Changing a minibinder for an AfsR/SARP family regulator

The target is a transcriptional regulator of the AfsR/SARP family from Streptomyces, possibly a single domain of the full protein. Its binding site is made of helices and loops, where charged side chains lie among exposed leucines. No experiments stand behind this account, and all structures and binding effects are computational predictions.

Target sequence: MSSDGRKLELVHCTQESLTLGHGVRVDASTLARTALDIVRGRGPFHADPLLLGVLDRGDLLPDWDDNWVVLEREWLRRLRLQALDILAERLARHNMPALALEAALASIRIEPLREYPHRAAVSAHLAEGNMIEALRHYEAFRQLLRTELGAEPSPWFTRKIPVKRRWRPRR

Starting binder, 74 residues: MRRYVRLTLKGTEKLSDSDREELDKLIDHIASAMPDENTFILPKRYKEEVEEKAKRLGAEVIETGSYVTYPVRR

Predicted starting complex, target first:
């Protein structure tokens, strides 16, 4: 929407109700820019742990949580989630499952009822050879989903995790 | 209060593997539950976006349920 070559002015891009105060934190714009770069695939993206630090920086909104937050919170939430999903996938693809798990957990903390980051977490556990943690994570998500939505997770989990259907109890 | 919808995809057998994967990529990132291959529960605010993408690819979306959850507010 803005002209080419125009730099992104932090105060002017995202908080129209916010006055141009130099003491105002600009973390929302930094988060948005970081997340947009990830989602758009800009530049030579490596699996960069520093990007996780920005996206996992906890709730950027404790200082901003008041007045103009309702709409911006949902927009930033979606953007942050999209970026975390992509980052988790890239970290896993670059054989960094511990960092992929951290990205997935950050996404889960933001929206626990989204299946995708739970898949990422289970995949990361499996990549680390931790079958027990993968199963535990899946069961926790399954119970949460049943409690909140009366639903079951996708078949993806049972296809990826060796489940007990090959383990036969003795008579 | 958060609103979720249950969406069922129809006509997906006509999709190429590439088109199905494109649709799955969108849904996988926003869905809360995927009880089966063509059924998804996701936040209501994403319904139109899913409907538009499915339509562009030649599939249909039918709403087969709705849900309300309450964030902890006690």
């Amino acid at each position: 929407m803005s002209s080419d070559g125009r730099k992104l002015e932090l105060v002017h891009c995202t908080q129209e109700s916010l006055t141009l105060g130099h003491g105002v934190r600009v973390d929302a714009s930094t988060l948005a820019r970081t997340a947009l770069d990830i989602v758009r695939g800009r530049g030579p993206f490596h699996a960069d742990p520093l990007l996780l630090g920005v996206l996992d920086r906890g709730d950027l909104l404790p200082d901003w949580d008041d007045n103009w937050v309702v709409l911006e919170r949902e927009w930033l939430r979606r953007l942050r989630l999209q970026a975390l999903d992509i980052l988790a996938e890239r970290l896993a693809r670059h054989n960094m499952p511990a960092l992929a798990l951290e990205a997935a957990l950050a996404s889960i903390r933001i929206e626990p009822l989204r299946e995708y980051p739970h898949r990422a977490a289970v995949s990361a556990h499996l990549a680390e050879g931790n079958m027990i943690e993968a199963l535990r994570h899946y069961e926790a998500f399954r119970q949460l989903l049943r409690t909140e939505l009366g639903a079951e997770p996708s078949p993806w989990f049972t296809r990826k995790i060796p489940v007990k259907r090959r383990w036969r109890p003795r008579r | 209060m958060r609103r979720y919808v249950r969406l069922t995809l129809k006509g997906t057998e006509k999709l190429s593997d590439s088109d199905r994967e494109e649709l799955d990529k969108l849904i996988d990132h926003i869905a809360s539950a995927m009880p089966d291959e063509n059924t998804f529960i996701l936040p209501k605010r994403y319904k139109e976006e899913v409907e538009e993408k499915a339509k562009r690819l030649g599939a249909e979306v039918i709403e087969t349920g709705s849900y309300v959850t309450y964030p902890v507010r006690r």

In the starting model, binder Tyr4 lay against target Leu113 and Leu149, while binder Ala31 and Ser32 hydrogen-bonded to the target backbone at Glu115 and Leu113. The binder's second helix faced target Glu74 and Arg78. Each candidate was made by changing the incumbent, the best binder so far, and was then compared with it.

The first candidate carried Arg2Met. In a binder loop, Arg2 formed a salt bridge with target Glu111 but also sat near the positive charge of target Arg77. The change was predicted to make the binder stickier toward the target, and the candidate became the incumbent. Met2 made no lasting contact, and binder Met34 lost its packing on target Glu115. Relief from repulsion may have been worth more than the salt bridge.

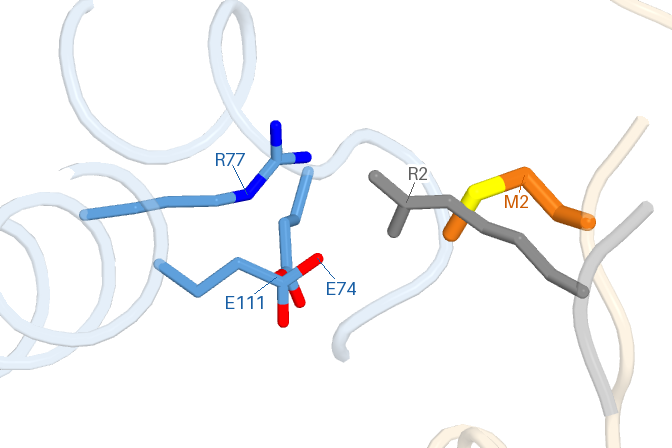
Arg2Met near target Glu74, Arg77 and Glu111, with the old side chain gray, the new one orange and target residues blue. The close-ups each come from a single predicted structure, whose polar contacts are dashed; the text goes by what most predictions agree on, which may be fewer bonds.

Next came Asp28Ser+Tyr46Lys. Asp28, in the binder's first helix, grazed target Tyr116 and Arg119, while Tyr46, in the second, rested on target Arg78. With these changes, predicted binding weakened sharply. Ser28 only brushed Tyr116, Lys46 found no stable partner, and binder Glu49 lost its salt bridge to Arg78, although Met34 regained its contact. An aromatic ring can lie along an arginine, whereas lysine brings a like charge. That is a plausible cause, but it was not separated from the change at 28.

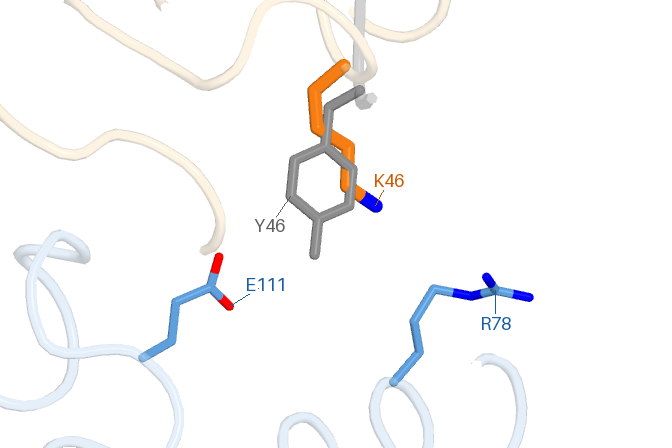
Tyr46Lys beside target Arg78 and Glu111.

Tyr4Phe+Asp28Thr altered the first-strand tyrosine on target Leu113 and Leu149, along with the aspartate at the edge of target Tyr116 and Arg119. With both included, the binder was expected to track the incumbent closely, and they were not kept. Phe4 covered the same leucines and Thr28 settled against Tyr116. The tyrosine hydroxyl seemed dispensable, as one might expect against a hydrocarbon surface.

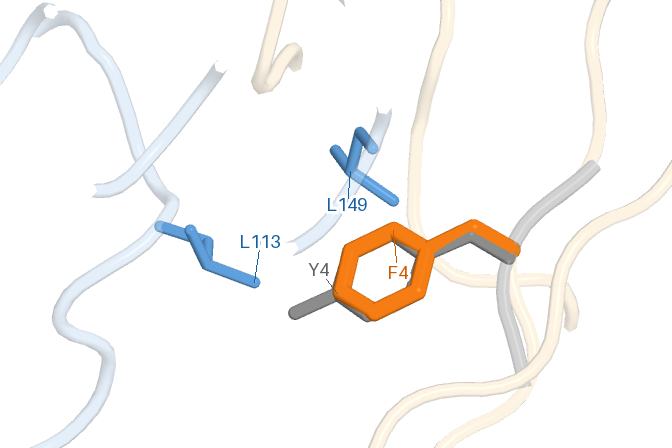
Tyr4Phe with target Leu113 and Leu149.

Ser32Val+Met34Ser changed the loop after the binder's first helix. Ser32 touched target Leu113 and hydrogen-bonded to its backbone, and Met34 lay on target Ser154. Against this pair, the incumbent was predicted to remain the better binder. Val32 packed on target Leu113 and Leu149 and made a backbone hydrogen bond with Glu115, but the bond to Leu113 was gone and Ser34 only skimmed the surface. Binder Asp28 and His29 gained contacts, while Tyr4, Tyr67 and Thr69 lost some packing. Valine may have crowded its neighbors, or the smaller residue at 34 may have left the loop less supported.

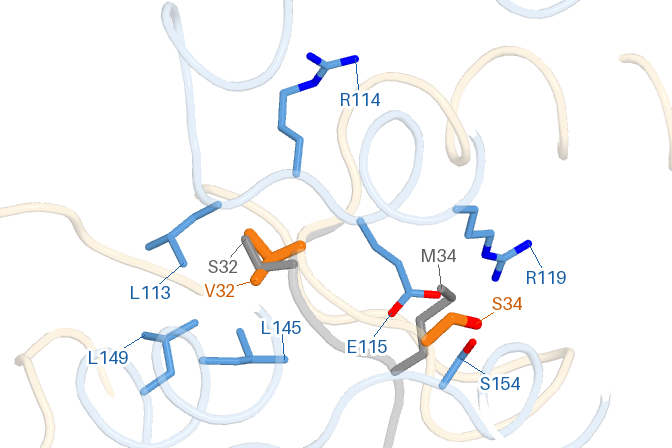
Ser32Val+Met34Ser amid target Leu113, Glu115, Arg119, Leu149 and Ser154.

Another candidate combined Tyr4His+Ala33Ile+Thr69Val. Tyr4 covered the target's leucine pair, and two binder loop residues were involved: Ala33 lightly touched target Ala151 and Glu152, and Thr69 leaned on target Glu148. The computed verdict on binding was strongly unfavorable. The complex could not be modelled reliably, so no new contacts could be read. A bulky isoleucine might not fit where alanine sat, and valine lacks threonine's hydroxyl, but no single change could be blamed.

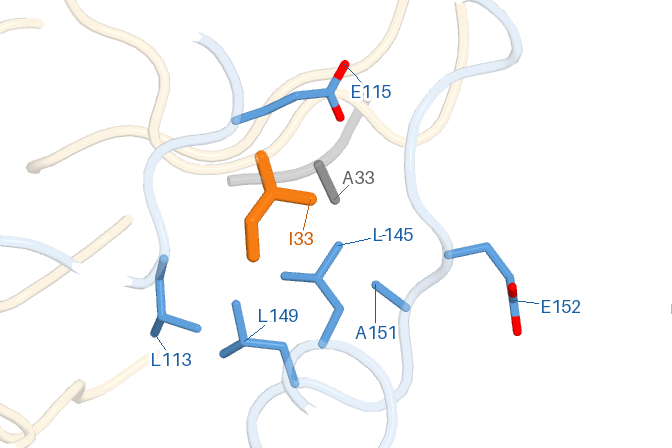
Ala33Ile near target Leu113, Leu149, Ala151 and Glu152.

Tyr4His+Tyr70Ser paired the same change over the leucines with one in the binder's C-terminal loop, where Tyr70 made only glancing contact with target Glu148. The pair made the binder stickier in the prediction, and both were carried forward. His4 still packed on target Leu113 and Leu149, and Ser70 formed a backbone hydrogen bond to Glu148. Binder Ile41 gained packing on Leu149, and Tyr46 both packed on and hydrogen-bonded to target Glu111. Smaller side chains may have let the surfaces settle together, though the credit could not be divided. His4 alone now seemed an unlikely explanation for the previous result.

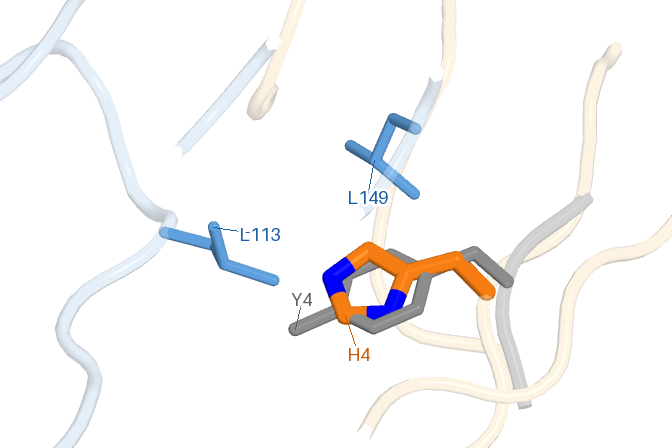
Tyr4His with target Leu113 and Leu149.

Glu49Tyr+Tyr67Leu replaced a second-helix glutamate salt-bridged to target Arg78 and a third-strand tyrosine lying on target Leu149. With this pair, modelled binding weakened. Leu67 still reached Leu149, but Tyr49 had no persistent contact. The missing charge pair was the most visible loss, although leucine may also have been a poorer cover than the ring.

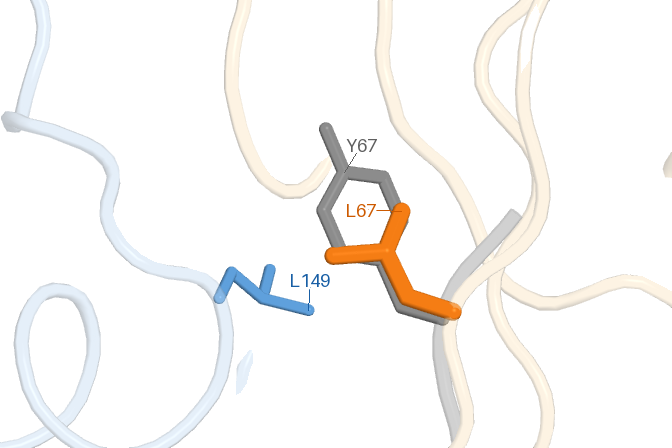
Tyr67Leu next to target Leu149.

Pro71Ile changed a residue in the C-terminal loop that had no regular contact with the target. With it included, the binder was predicted to stay level with the incumbent, which was retained. Ile71 packed on target Pro112, Leu113 and Glu148, and binder Arg74 gained a backbone hydrogen bond to target Arg77. However, binder Val72 came away from Pro112, so the loop may simply have traded one hold for another.

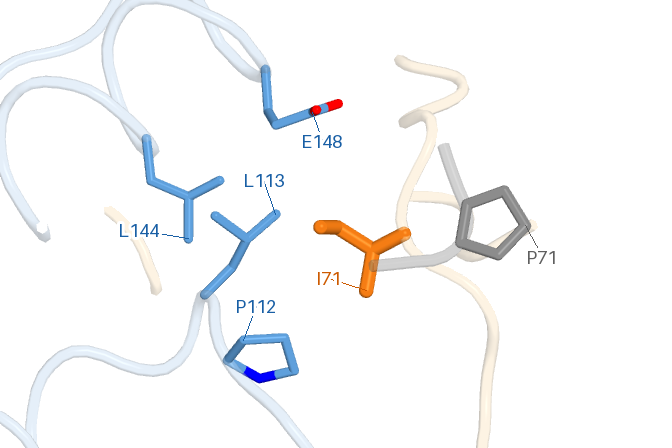
Pro71Ile among target Pro112, Leu113, Leu144 and Glu148.

The same change returned in Pro43Ala+Ile62Val+Pro71Ile. Pro43, in the binder's second strand, brushed target Glu111, while Ile62, in the third, and Pro71 had no steady partners on the target. This set was predicted to outperform the incumbent, and it took over. Ala43 and Val62 stayed clear of the target, and Ile71 again packed on Pro112, Leu113 and Glu148 as Val72 lost its hold. Binder Arg73 gained a salt bridge to target Glu74, though it also approached target Arg77. Since Ile71 alone had been neutral, one or both strand changes probably mattered, perhaps by adjusting how the fold presented its loop.

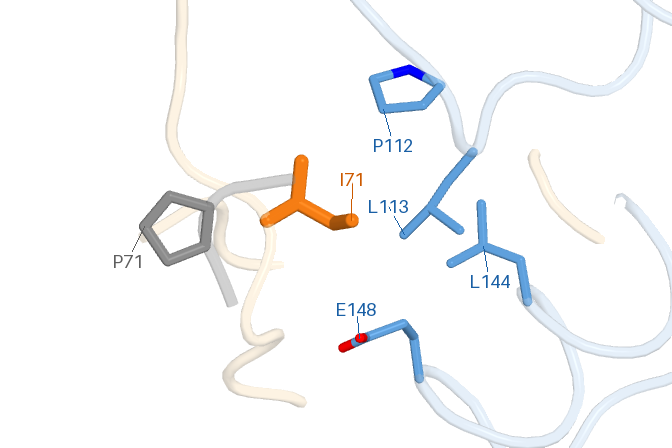
Pro71Ile with target Pro112, Leu113, Leu144 and Glu148.

Glu37Pro altered a binder loop residue that did not engage the target. Its computed effect on binding was neutral, and it was set aside. Pro37 made no contact either, and the loop apparently tolerated the more rigid residue without profiting from it.

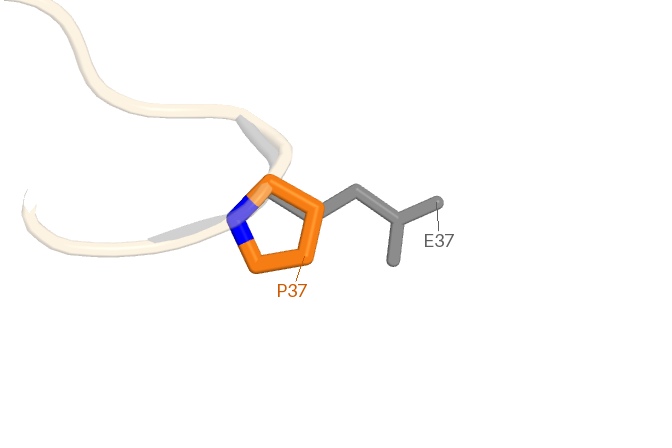
Glu37Pro, with no target residue close enough to be drawn.

Glu63Gln removed a charge from the binder's third strand, at a position without lasting target contact. In the calculation, it left the binder far less sticky, and no trustworthy binding arrangement emerged. The contacts did not explain this. Glu63 might support the binder's own fold or charge balance, but that is conjecture.

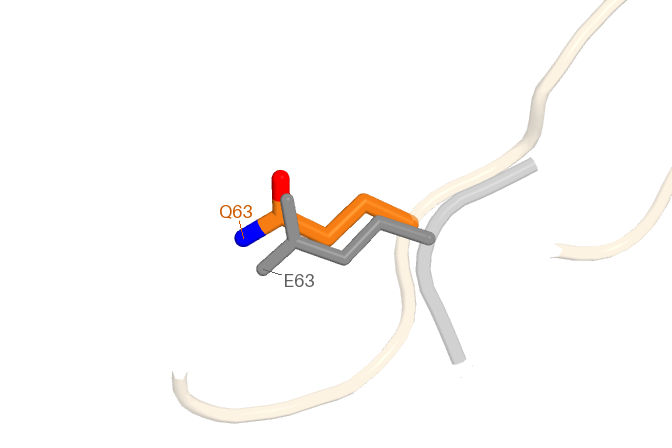
Glu63Gln, overlaid on the incumbent's pose, with no target residue close enough to be drawn.

Arg45Glu reversed a charge in the second helix. Arg45 formed salt bridges with target Glu74 and Glu111 while lying close to target Arg77. With the reversal, predicted binding held steady, and the incumbent stayed. Glu45 merely grazed Glu74. On a patch of mixed charge, the arginine's attractions and repulsion may have roughly canceled.

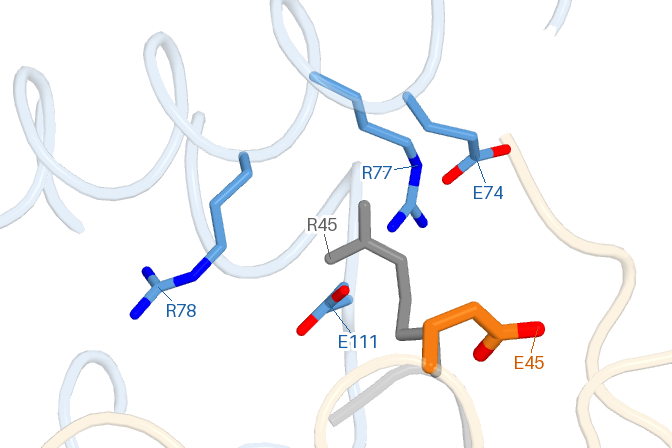
Arg45Glu facing target Glu74, Arg77, Arg78 and Glu111.

Arg73Met changed the C-terminal loop arginine that paired with target Glu74 and packed against target Arg77 despite their like charges. With methionine there, the binder was expected to fall far short of the incumbent. Its position on the target became uncertain. Methionine keeps a long side chain but cannot form a salt bridge, which suggests that the charged tip helped anchor the loop.

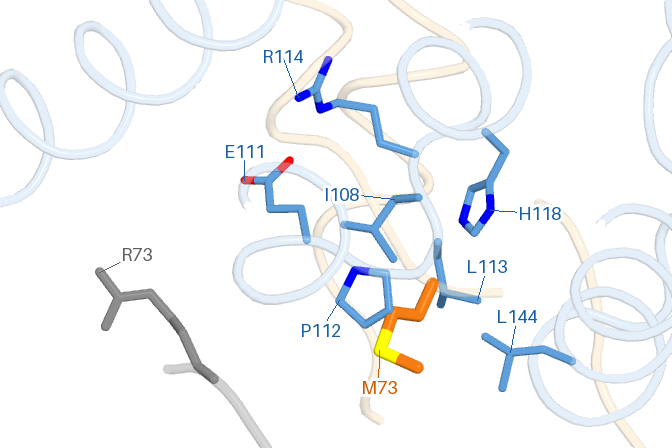
Arg73Met, overlaid on the incumbent's pose, near target Glu111, Pro112, Leu113 and Arg114.

Asp36Asn+Arg45Glu+Val61Ala joined the reversal of the arginine that bridged target Glu74 and Glu111 to changes at a loop position and a third-strand position, both out of contact. The candidate was predicted to match the incumbent and was not adopted. Asn36 and Ala61 remained off the interface, and Glu45 again only grazed Glu74, in keeping with its result alone.

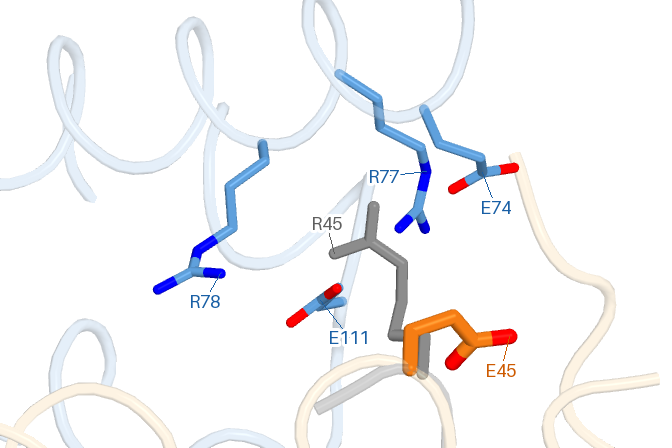
Arg45Glu with target Glu74, Arg77, Arg78 and Glu111.

In Ile30Val+Glu51Leu+Glu63Gln, only Ile30, in the first helix, had been touching the target, lightly, at Arg78 and Arg114. Glu51 in the second helix and Glu63 in the third strand had no steady contact. The prediction for binding was strongly unfavorable, with no dependable model of the complex. Glu63Gln had done the same by itself and could account for the result, so little was learned about the other two changes.

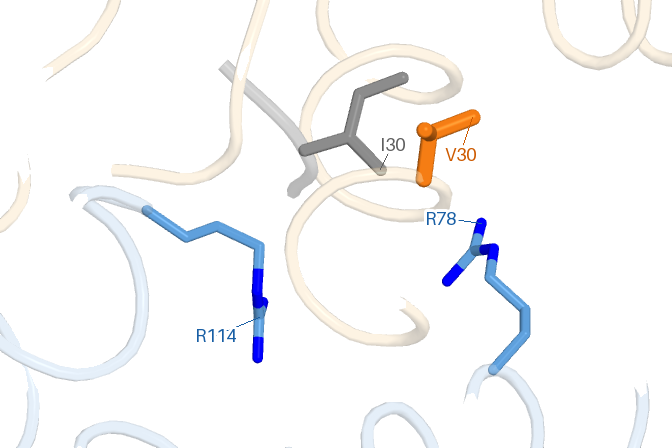
Ile30Val, overlaid on the incumbent's pose, near target Arg78 and Arg114.

Ile41Ala+Glu49Phe+Tyr67Phe altered two binder strand residues that packed on target Leu149, along with the glutamate paired with target Arg78. Together they made the binder much less sticky in the prediction, and it could not be placed with confidence. Alanine offers less hydrophobic surface than isoleucine, and phenylalanine cannot replace a salt bridge. Both candidates lacking Glu49 had now fared worse, though neither isolated that loss.

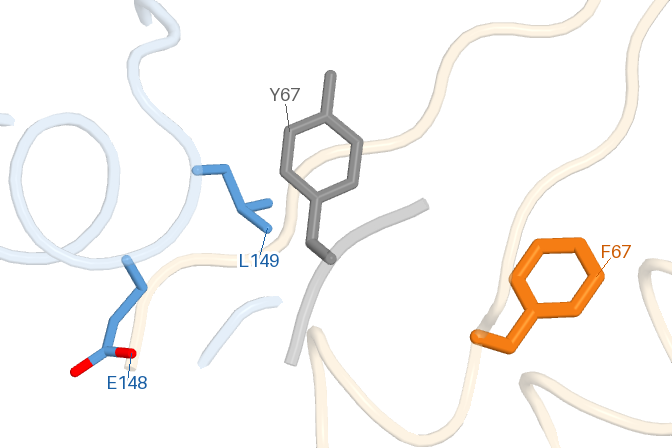
Tyr67Phe, overlaid on the incumbent's pose, beside target Glu148 and Leu149.

Ser18Glu+Arg45Glu changed a first-helix serine with no target partner and, again, the arginine bridging target Glu74 and Glu111. With these changes, computed binding stayed about the same, and they were dropped. Neither glutamate held a contact, further evidence that the salt bridges at 45 contributed little on balance.

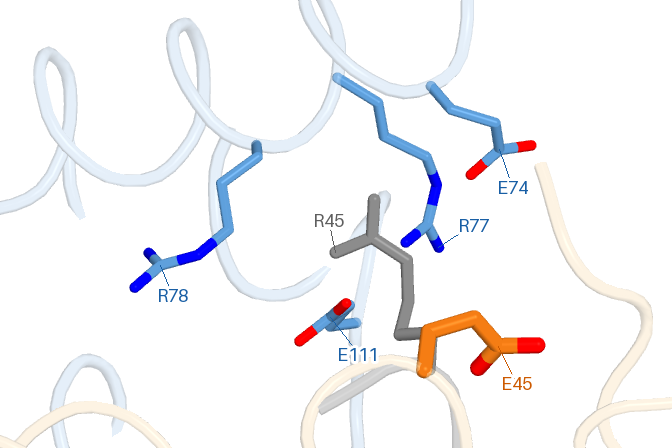
Arg45Glu near target Glu74, Arg77, Arg78 and Glu111.

Val72Glu placed a charge in the C-terminal loop, where Val72 no longer had a steady hold on the target. With it included, the binder was expected to keep pace with the incumbent, and it was not kept. Glu72 also made no lasting contact, suggesting that this side chain mattered little, although it lay between two that touched the target.

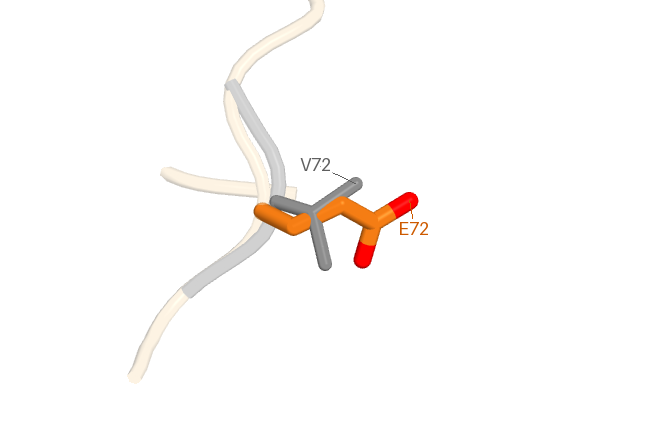
Val72Glu, with no target residue close enough to be drawn.

The best design overall therefore carried Arg2Met+Tyr4His+Pro43Ala+Ile62Val+Tyr70Ser+Pro71Ile. It was predicted to bind far better than the starting binder, and its interface was modelled with confidence.

Final binder: MMRHVRLTLKGTEKLSDSDREELDKLIDHIASAMPDENTFILAKRYKEEVEEKAKRLGAEVVETGSYVTSIVRR

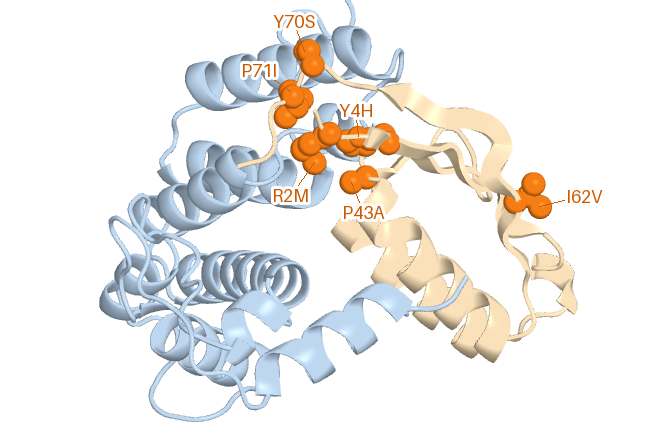
The final complex, with the target pale blue, the binder pale orange and the side chains that differ from the start shown as orange spheres.

For this target, the predictions favored covering Leu113 and Leu149 with rings and hydrophobic side chains. Binder position 4 accepted tyrosine, phenylalanine or histidine, with Ile41, Tyr67 and Ile71 completing the cover. Around that patch, they favored polar holds: binder Ala31 and Ser32 on the target backbone at Glu115 and Leu113, His29 on target Arg114 and Tyr116, and a small Ser70 hydrogen-bonding to target Glu148. At the charged edge, they favored Arg73 opposite target Glu74 and an uncharged residue at binder position 2. They also favored aromatic Tyr46 and acidic Glu49 against target Arg78, though that evidence came from combined changes.

The predictions argued against neutralizing Arg73 or Glu63, even though Glu63 had no steady target contact. Less certainly, they argued against lysine at 46, aromatics at 49, bulkier residues at 32 or 33, and trimming Met34 or Ile41. Binder positions 37, 45 and 72 tolerated the changes tried, so even a salt bridge in the model did not necessarily add to predicted binding.